The target is a colicin D domain-containing protein from Enterobacterales, possibly just one domain of it.

Target sequence: MTTTKKNGDTIIEYQTAIQSHLNNKTTYEHGTYLLVPESKVFFNPHTNNVVVVDKTGNFVNGWKLDPQTKQYENFINNGTLR

Starting minibinder, 73 residues: NEELRLYLEFLKDQVENGFISENVKELYREYVRDVEKAIEEGKSEEVIYKKIDKYIEFIMEINKKLGLGKILQ

Predicted complex (target, then binder):
């Protein structure tokens, strides 16, 4: 069990987090990220994580939303992620 | 300025709560700091949103360099 590829491990961890989010059965498509036109947002209501994909299917970004913010409420209610 | 400050905090949250590693987050922090400085200096919304566009372009450039292109689903 050798762990000599530190840079590869960091990228794999990032890719794994993205894929795990997208493969989670409770993750669903909701809304659009305003800064990327025609983007799709894949939201998990249990973790509050989002993954954003542009209109051509390219990964944009992924992060955890803070449910105590107005941005969260706007996203939940109106489907607009700023 | 209140709306822009709230938006700045949203950008900071995206970076700090992001899935990306800390060494890449530091590069993103530099861009968000540039947006923050423009707000502090009283730049127009047009100038500030152009800086935000540059931040998004930088994220996509980093994704490409990391091989995080097409998510095939």
């Amino acid at each position: 069990m050798t762990t000599t590829k530190k840079n590869g491990d960091t990228i794999i961890e990032y890719q794994t987090a993205i894929q795990s989010h997208l493969n989670n059965k409770t993750t669903y498509e909701h809304g659009t990220y305003l800064l990327v036109p025609e983007s799709k947002v894949f939201f998990n209501p249990h973790t509050n994580n989002v993954v954003v994909v542009d209109k051509t299917g390219n990964f944009v970004n992924g992060w955890k939303l803070d449910p105590q913010t107005k941005q969260y409420e706007n996203f939940i209610n109106n489907g607009t992620l700023r | 300025n209140e709306e822009l400050r709230l938006y700045l905090e949203f950008l900071k949250d995206q970076v700090e709560n992001g899935f990306i590693s800390e060494n890449v987050k530091e590069l993103y922090r530099e861009y968000v700091r540039d947006v923050e400085k423009a707000i502090e200096e009283g730049k127009s919304e047009e100038v500030i949103y152009k800086k935000i566009d540059k931040y998004i372009e930088f994220i996509m450039e980093i994704n490409k360099k990391l091989g995080l292109g097409k998510i095939l689903q």

All structures and binding effects here are computed rather than measured, and they may be mistaken.

We begin with I71→V, in the binder's C-terminal tail. The isoleucine rests against target residues L22, V53 and F59, and its backbone hydrogen-bonds to that of the target's G57. Predicted affinity decreases sharply, and we keep the starting design as the parent, the best design so far. The model cannot place this mutant on the target with confidence. Valine is only one carbon shorter, so this hydrophobic patch may need to be filled quite exactly.

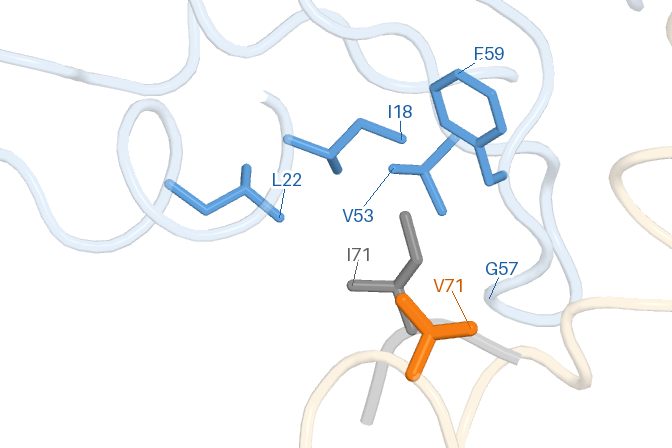
I71→V laid onto the parent's pose near target residues L22, V53 and F59, with the old side chain in gray, the new one in orange and the target's residues in blue. These views use one predicted model apiece and draw its polar contacts as dashes; the text goes by what most predictions agree on, which may be fewer bonds.

I71→W offers the same three target side chains a large aromatic ring. This mutant is predicted to bind far worse and is set aside. Again no reliable complex emerges. Tryptophan is probably too bulky for the space, so hydrophobicity alone seems insufficient.

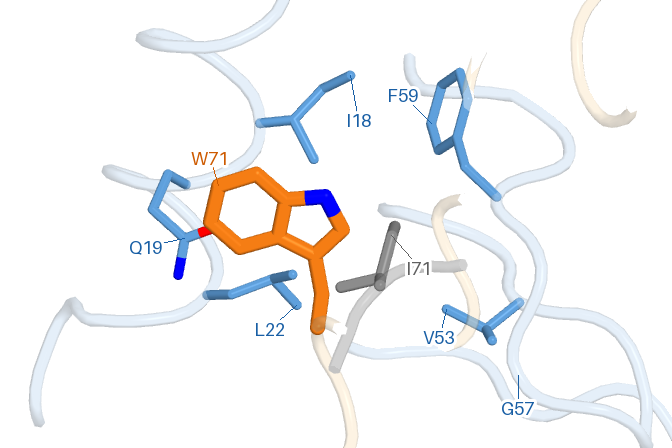
I71→W laid onto the parent's pose, among target residues I18, L22, V53 and F59.

F19→L takes us to the loop after the binder's first helix. The phenylalanine lies against the target's Y14, N49, V51, G62 and W63, and pairs its backbone with G62. By the model, the mutant is much less likely to bind, so the parent stays. Its placement is too uncertain to read contacts from. Perhaps the interface, as it stands in this parent, cannot spare the packing that a smaller side chain gives up.

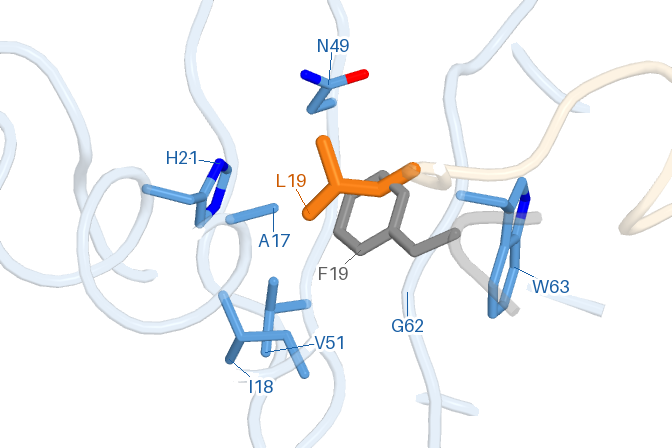
F19→L, with target residues N49, V51, G62 and W63.

Two residues along the loop is S21→P, at a serine that only grazes the target's T10. The mutation is predicted to boost binding, and this mutant becomes the parent. Proline settles against T10 and Y14 on a target helix, and the binder's F19 picks up the target's I18. The ring likely helps by adding nonpolar surface and by stiffening the loop.

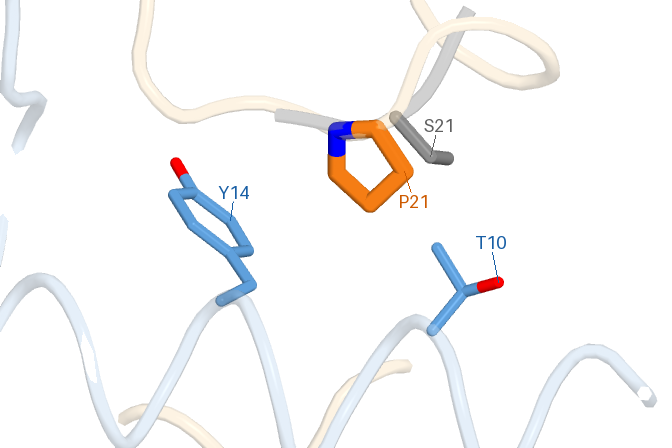
S21→P beside target residues T10 and Y14.

E3→L, near the start of the first helix, replaces a glutamate that forms a salt bridge with the target's R82. It scores below the parent and is dropped. Leucine finds no lasting partner, and the binder's F10 loses touch with the target's Y33. The simplest reading is that the charge pair helps hold this end of the helix.

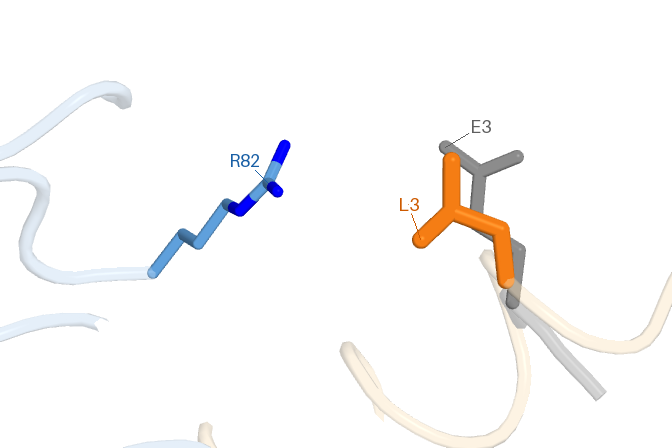
E3→L and the target's R82.

In the binder's second helix, N23→F changes an asparagine that makes only glancing contact with the target's N7 and T10. Predicted affinity increases, and we carry F23 forward together with P21. The ring covers N7, T10 and I11 of the target. In the binder's third helix, I59 now reaches the target's N61 and N63 hydrogen-bonds to its Y14, although a few contacts elsewhere fall away. A broad nonpolar side chain probably makes use of a surface that asparagine left mostly uncovered.

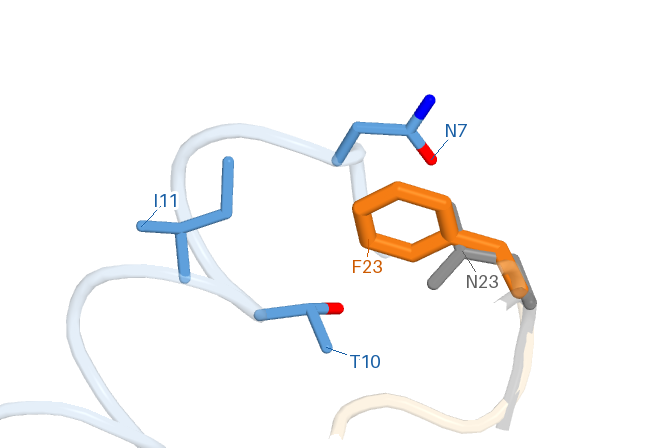
N23→F with target residues N7, T10 and I11.

Back in the tail, I71→L puts an isomer of isoleucine at the spot bounded by the target's L22, V53 and F59. The mutation is predicted to diminish binding greatly, and we discard it. Leucine keeps L22, F59 and the backbone bond to G57 but misses V53. Farther off, the binder's I59 and N63 lose the contacts they had just gained. Taken with valine and tryptophan, this suggests that the site needs both the size and the branching of isoleucine.

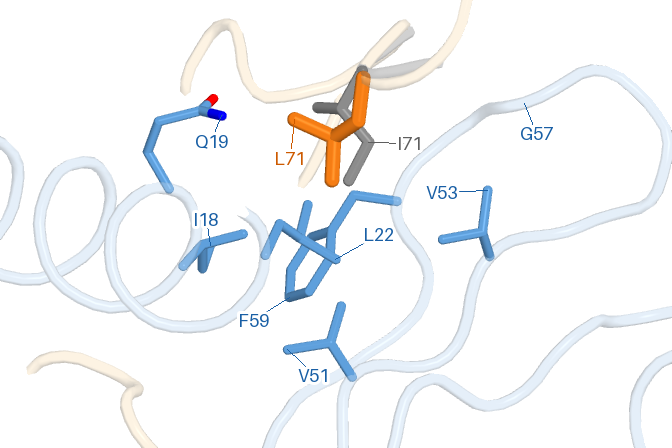
I71→L among target residues L22, V51, V53 and F59.

P21→E puts a charge where the proline meets the target's T10 and Y14. The mutant is predicted to bind worse, so proline remains. Glutamate still touches T10, but it loses Y14 and sits close to the target's E13, while the binder's F23 slips off N7 and T10. Repulsion between the two acids may add to the cost of losing the ring.

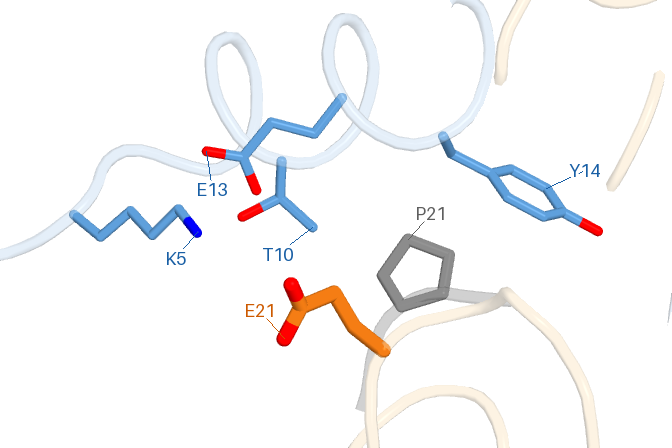
P21→E near target residues T10, E13 and Y14.

M60→K alters a methionine in the third helix that leans on the target's V60. This mutant is less likely to bind, by the model, and is not kept. Yet lysine retains V60 and adds a salt bridge to the target's D54, so the contacts do not explain the decline. One possibility is that the new pair fails to repay the cost of drawing a charge out of water.

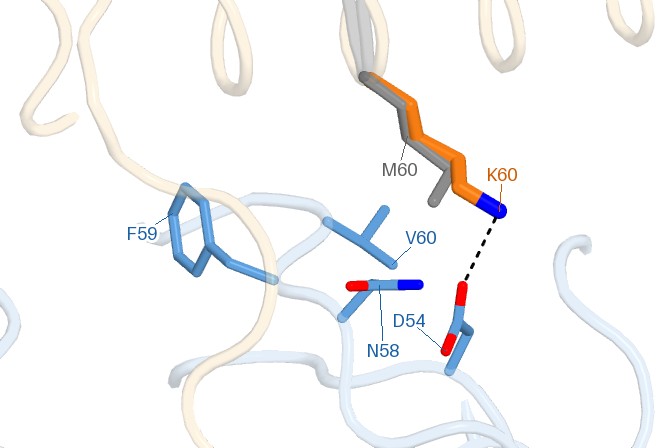
M60→K with target residues D54 and V60.

F19→G removes the loop side chain that, in this parent, contacts the target's Y14, I18, N49, G62 and W63. It scores far below the parent, which we retain. The model finds no convincing way to dock it. Glycine could in principle still pair with the target's G62, but it offers no side-chain packing and probably loosens the loop.

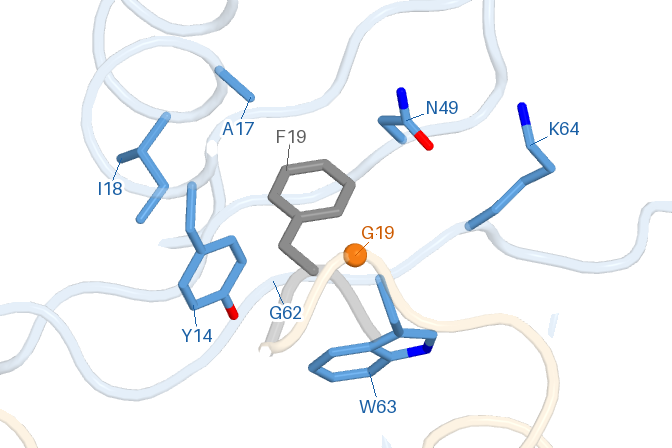
F19→G, with target residues Y14, I18, N49, G62 and W63.

In the first helix, F10→S exchanges a ring that sits against the target's W63, Q71, L81 and R82 for a small polar group. The mutant is predicted to bind better and becomes the parent, with P21 and F23 still in place. Serine hydrogen-bonds to Q71 and to the backbone of R82. Some packing is lost elsewhere, including that of the binder's F19 on the target's W63. The polar groups here may be better served by a hydrogen-bonding partner than by a bulky cover.

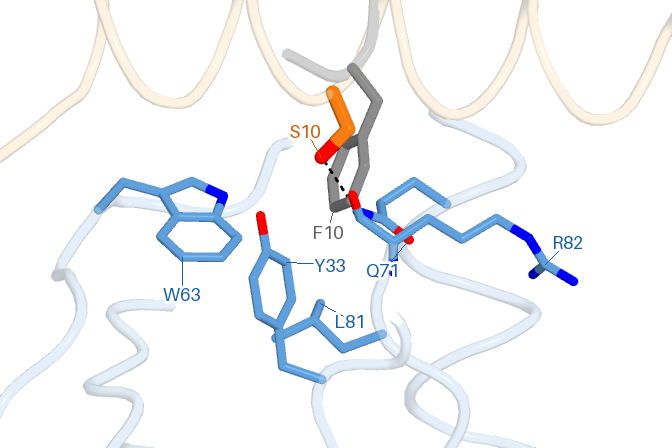
F10→S among target residues W63, Q71, L81 and R82.

P21→V brings a small, branched hydrophobic residue to the proline's place against the target's T10 and Y14. Predicted affinity decreases, and the parent stands. Valine holds only Y14, and the binder's neighboring I20 and F23 let go of the target's Y14 and T10, respectively. Since proline outdoes serine, glutamate and valine, its ring shape and its restraint on the backbone probably matter more than nonpolar character alone.

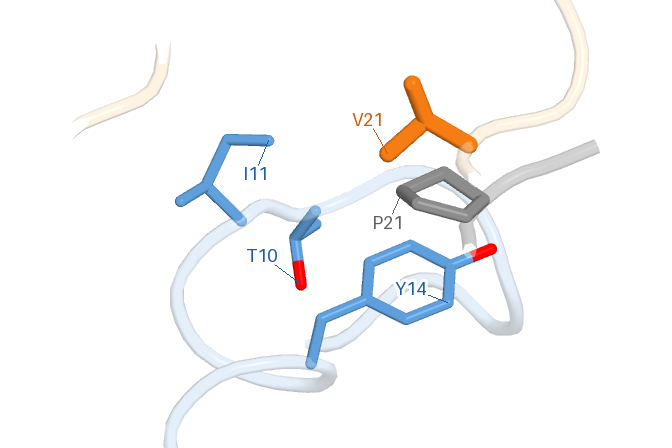
P21→V near target residues T10, I11 and Y14.

We meet F19→L again, now in a parent where the phenylalanine touches the target's Y14, I18, N49 and G62. This time predicted affinity is essentially unchanged, and we stay with phenylalanine. Leucine keeps all four contacts and the backbone bond to G62. The same mutation was very costly in the starting design, so the three mutations adopted since may together make the interface less dependent on this ring. A result at one position can depend on the rest of the binder.

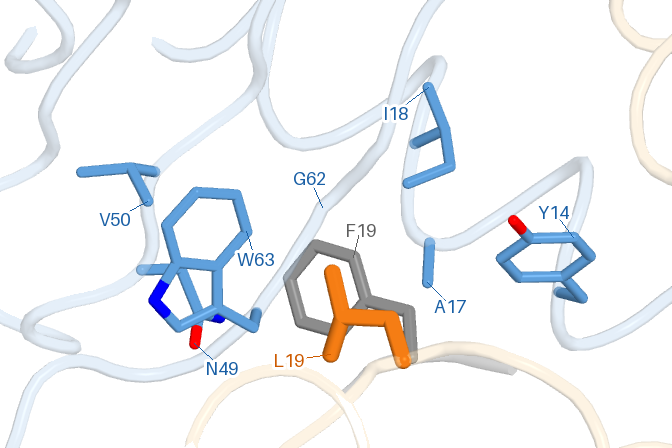
F19→L with target residues Y14, I18, N49 and G62.

Next door, I20→V shortens a loop residue that rests on the target's Y14. The mutant scores level with the parent and is not adopted. Valine reaches Y14 too, so the extra carbon appears to contribute little.

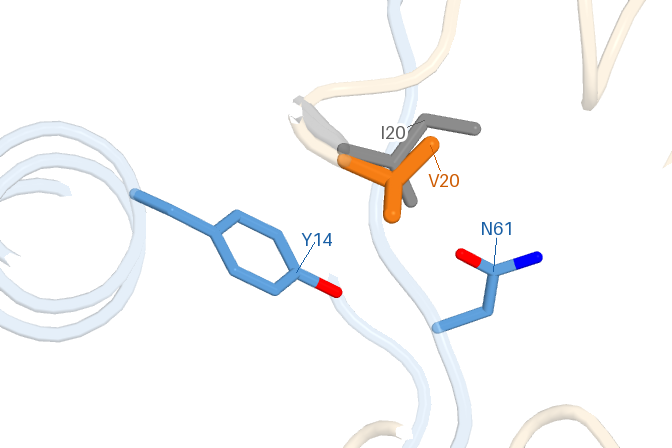
I20→V beside target residues Y14 and N61.

I52→V makes the same trim in the third helix, where isoleucine touches the target's L35. By the model, binding is about as likely as before, and the parent is unchanged. The L35 contact survives, which suggests a much looser demand on shape than at binder position 71.

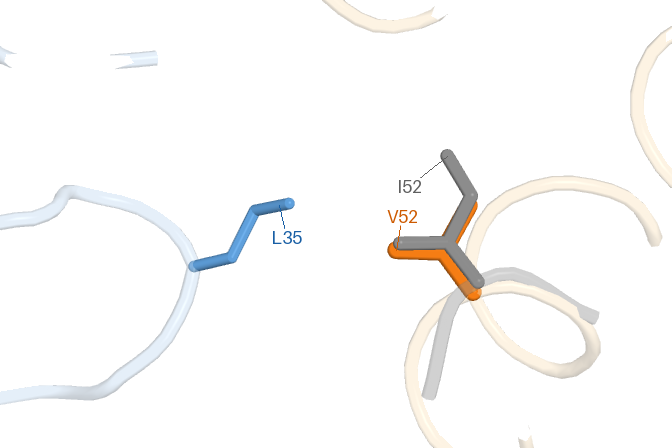
I52→V and the target's L35.

At the start of the tail, L68→M replaces a leucine nestled among the target's Y14, Q15, I18 and F59. The mutant is predicted to bind about equally well, and we keep leucine. Methionine meets the same four residues, presumably because it is similar in size and flexible enough to adapt.

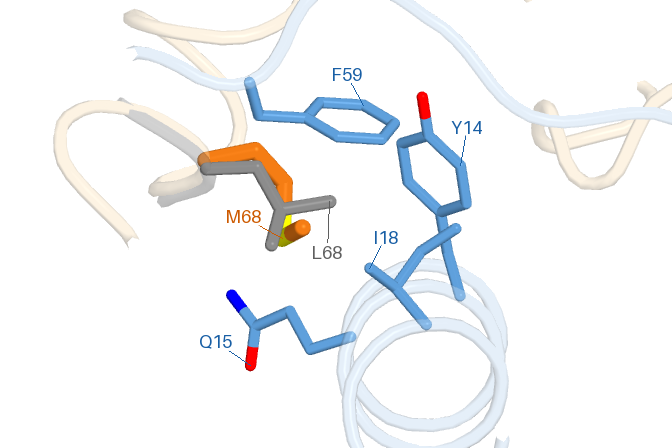
L68→M among target residues Y14, Q15, I18 and F59.

L72→F enlarges a tail residue that lies on the target's F42 and V53 and makes a backbone hydrogen bond with G57. Predicted affinity holds steady, so leucine stays. Phenylalanine preserves these contacts, though the binder's K70 loses its backbone bond to the target's N58. There seems to be room for a ring here, but no net reward.

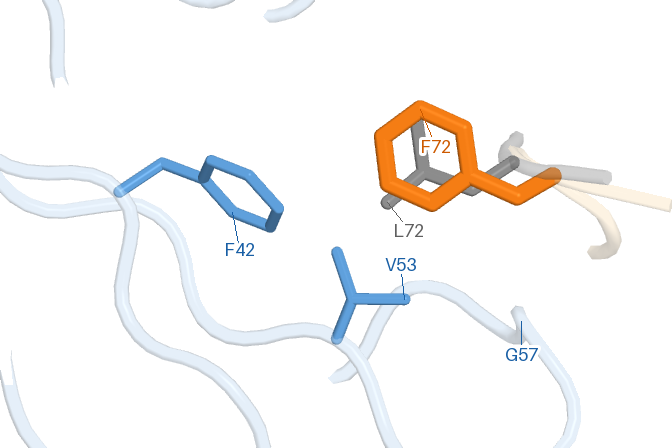
L72→F with target residues F42, V53 and G57.

Q14→F changes a glutamine in the binder's first helix that packs against the target's Y33 and W63 and hydrogen-bonds to both Y33 and the backbone of R82. The mutation is predicted to diminish binding severely and is rejected. Phenylalanine touches the target's N61 and W63, but both hydrogen bonds are gone, along with the packing on Y33. Despite its aromatic neighbors, this position apparently needs a polar group.

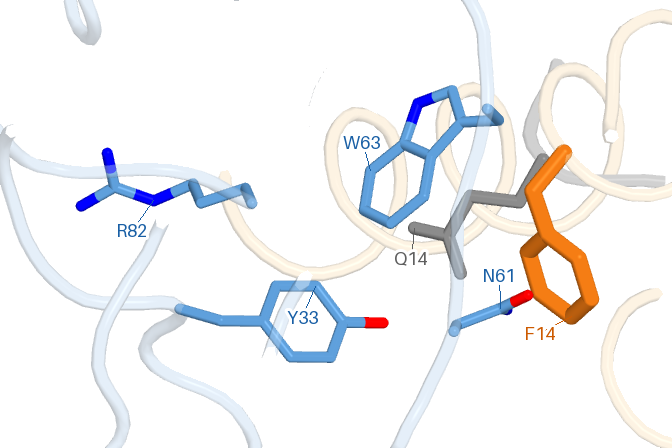
Q14→F among target residues Y33, N61, W63 and R82.

K70→Q neutralizes a lysine in the binder's tail that hydrogen-bonds to the backbone of the target's T56 and, through its own backbone, to N58. The mutant scores about the same as the parent, which we keep. Glutamine makes both bonds, so the positive charge looks dispensable.

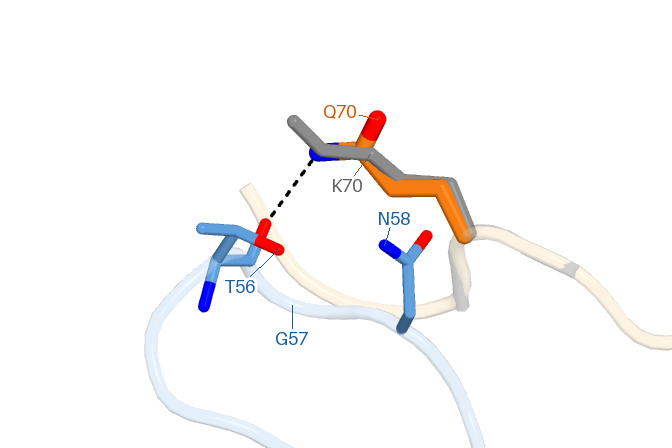
K70→Q beside target residues T56, G57 and N58.

The best design overall is therefore F10→S/S21→P/N23→F. It is predicted to bind far better than the starting design, and its modelled interface is a confident one.

Final sequence: NEELRLYLESLKDQVENGFIPEFVKELYREYVRDVEKAIEEGKSEEVIYKKIDKYIEFIMEINKKLGLGKILQ

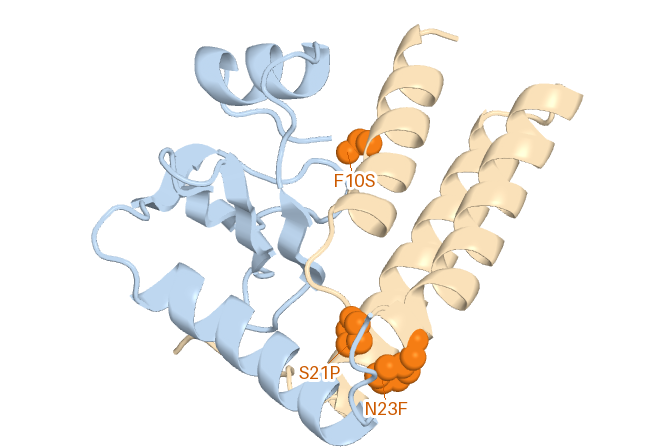
The whole final complex, with the target in pale blue, the binder in pale orange and the side chains that differ from the start as orange spheres.

So what does this target want from a binder? The predictions favor a tail that makes backbone hydrogen bonds with the target's G57 and F59 and sets an isoleucine, binder position 71, against L22, V53 and F59. Smaller, larger and differently branched replacements are all best avoided there. They also favor a substantial hydrophobic side chain at binder position 19, beside the target's Y14, I18 and G62. Phenylalanine is the safer choice, leucine serves only in the improved design, and glycine is strongly disfavored. The target helix bearing N7, T10, I11 and Y14 is best met by proline at binder position 21, where an acid would lie near the target's E13, and by phenylalanine at 23.

Around the target's Y33, Q71 and R82, the predictions favor polar partners: glutamate at binder position 3, serine at 10 and glutamine at 14. The hydrophobic alternatives at those positions all score lower. Methionine is preferred to lysine at binder position 60, even though lysine offers a salt bridge. Binder positions 20, 52, 68 and 72 each accept the other hydrophobic residue tried, and 70 accepts a neutral hydrogen-bond donor, with no predicted gain from any of these swaps.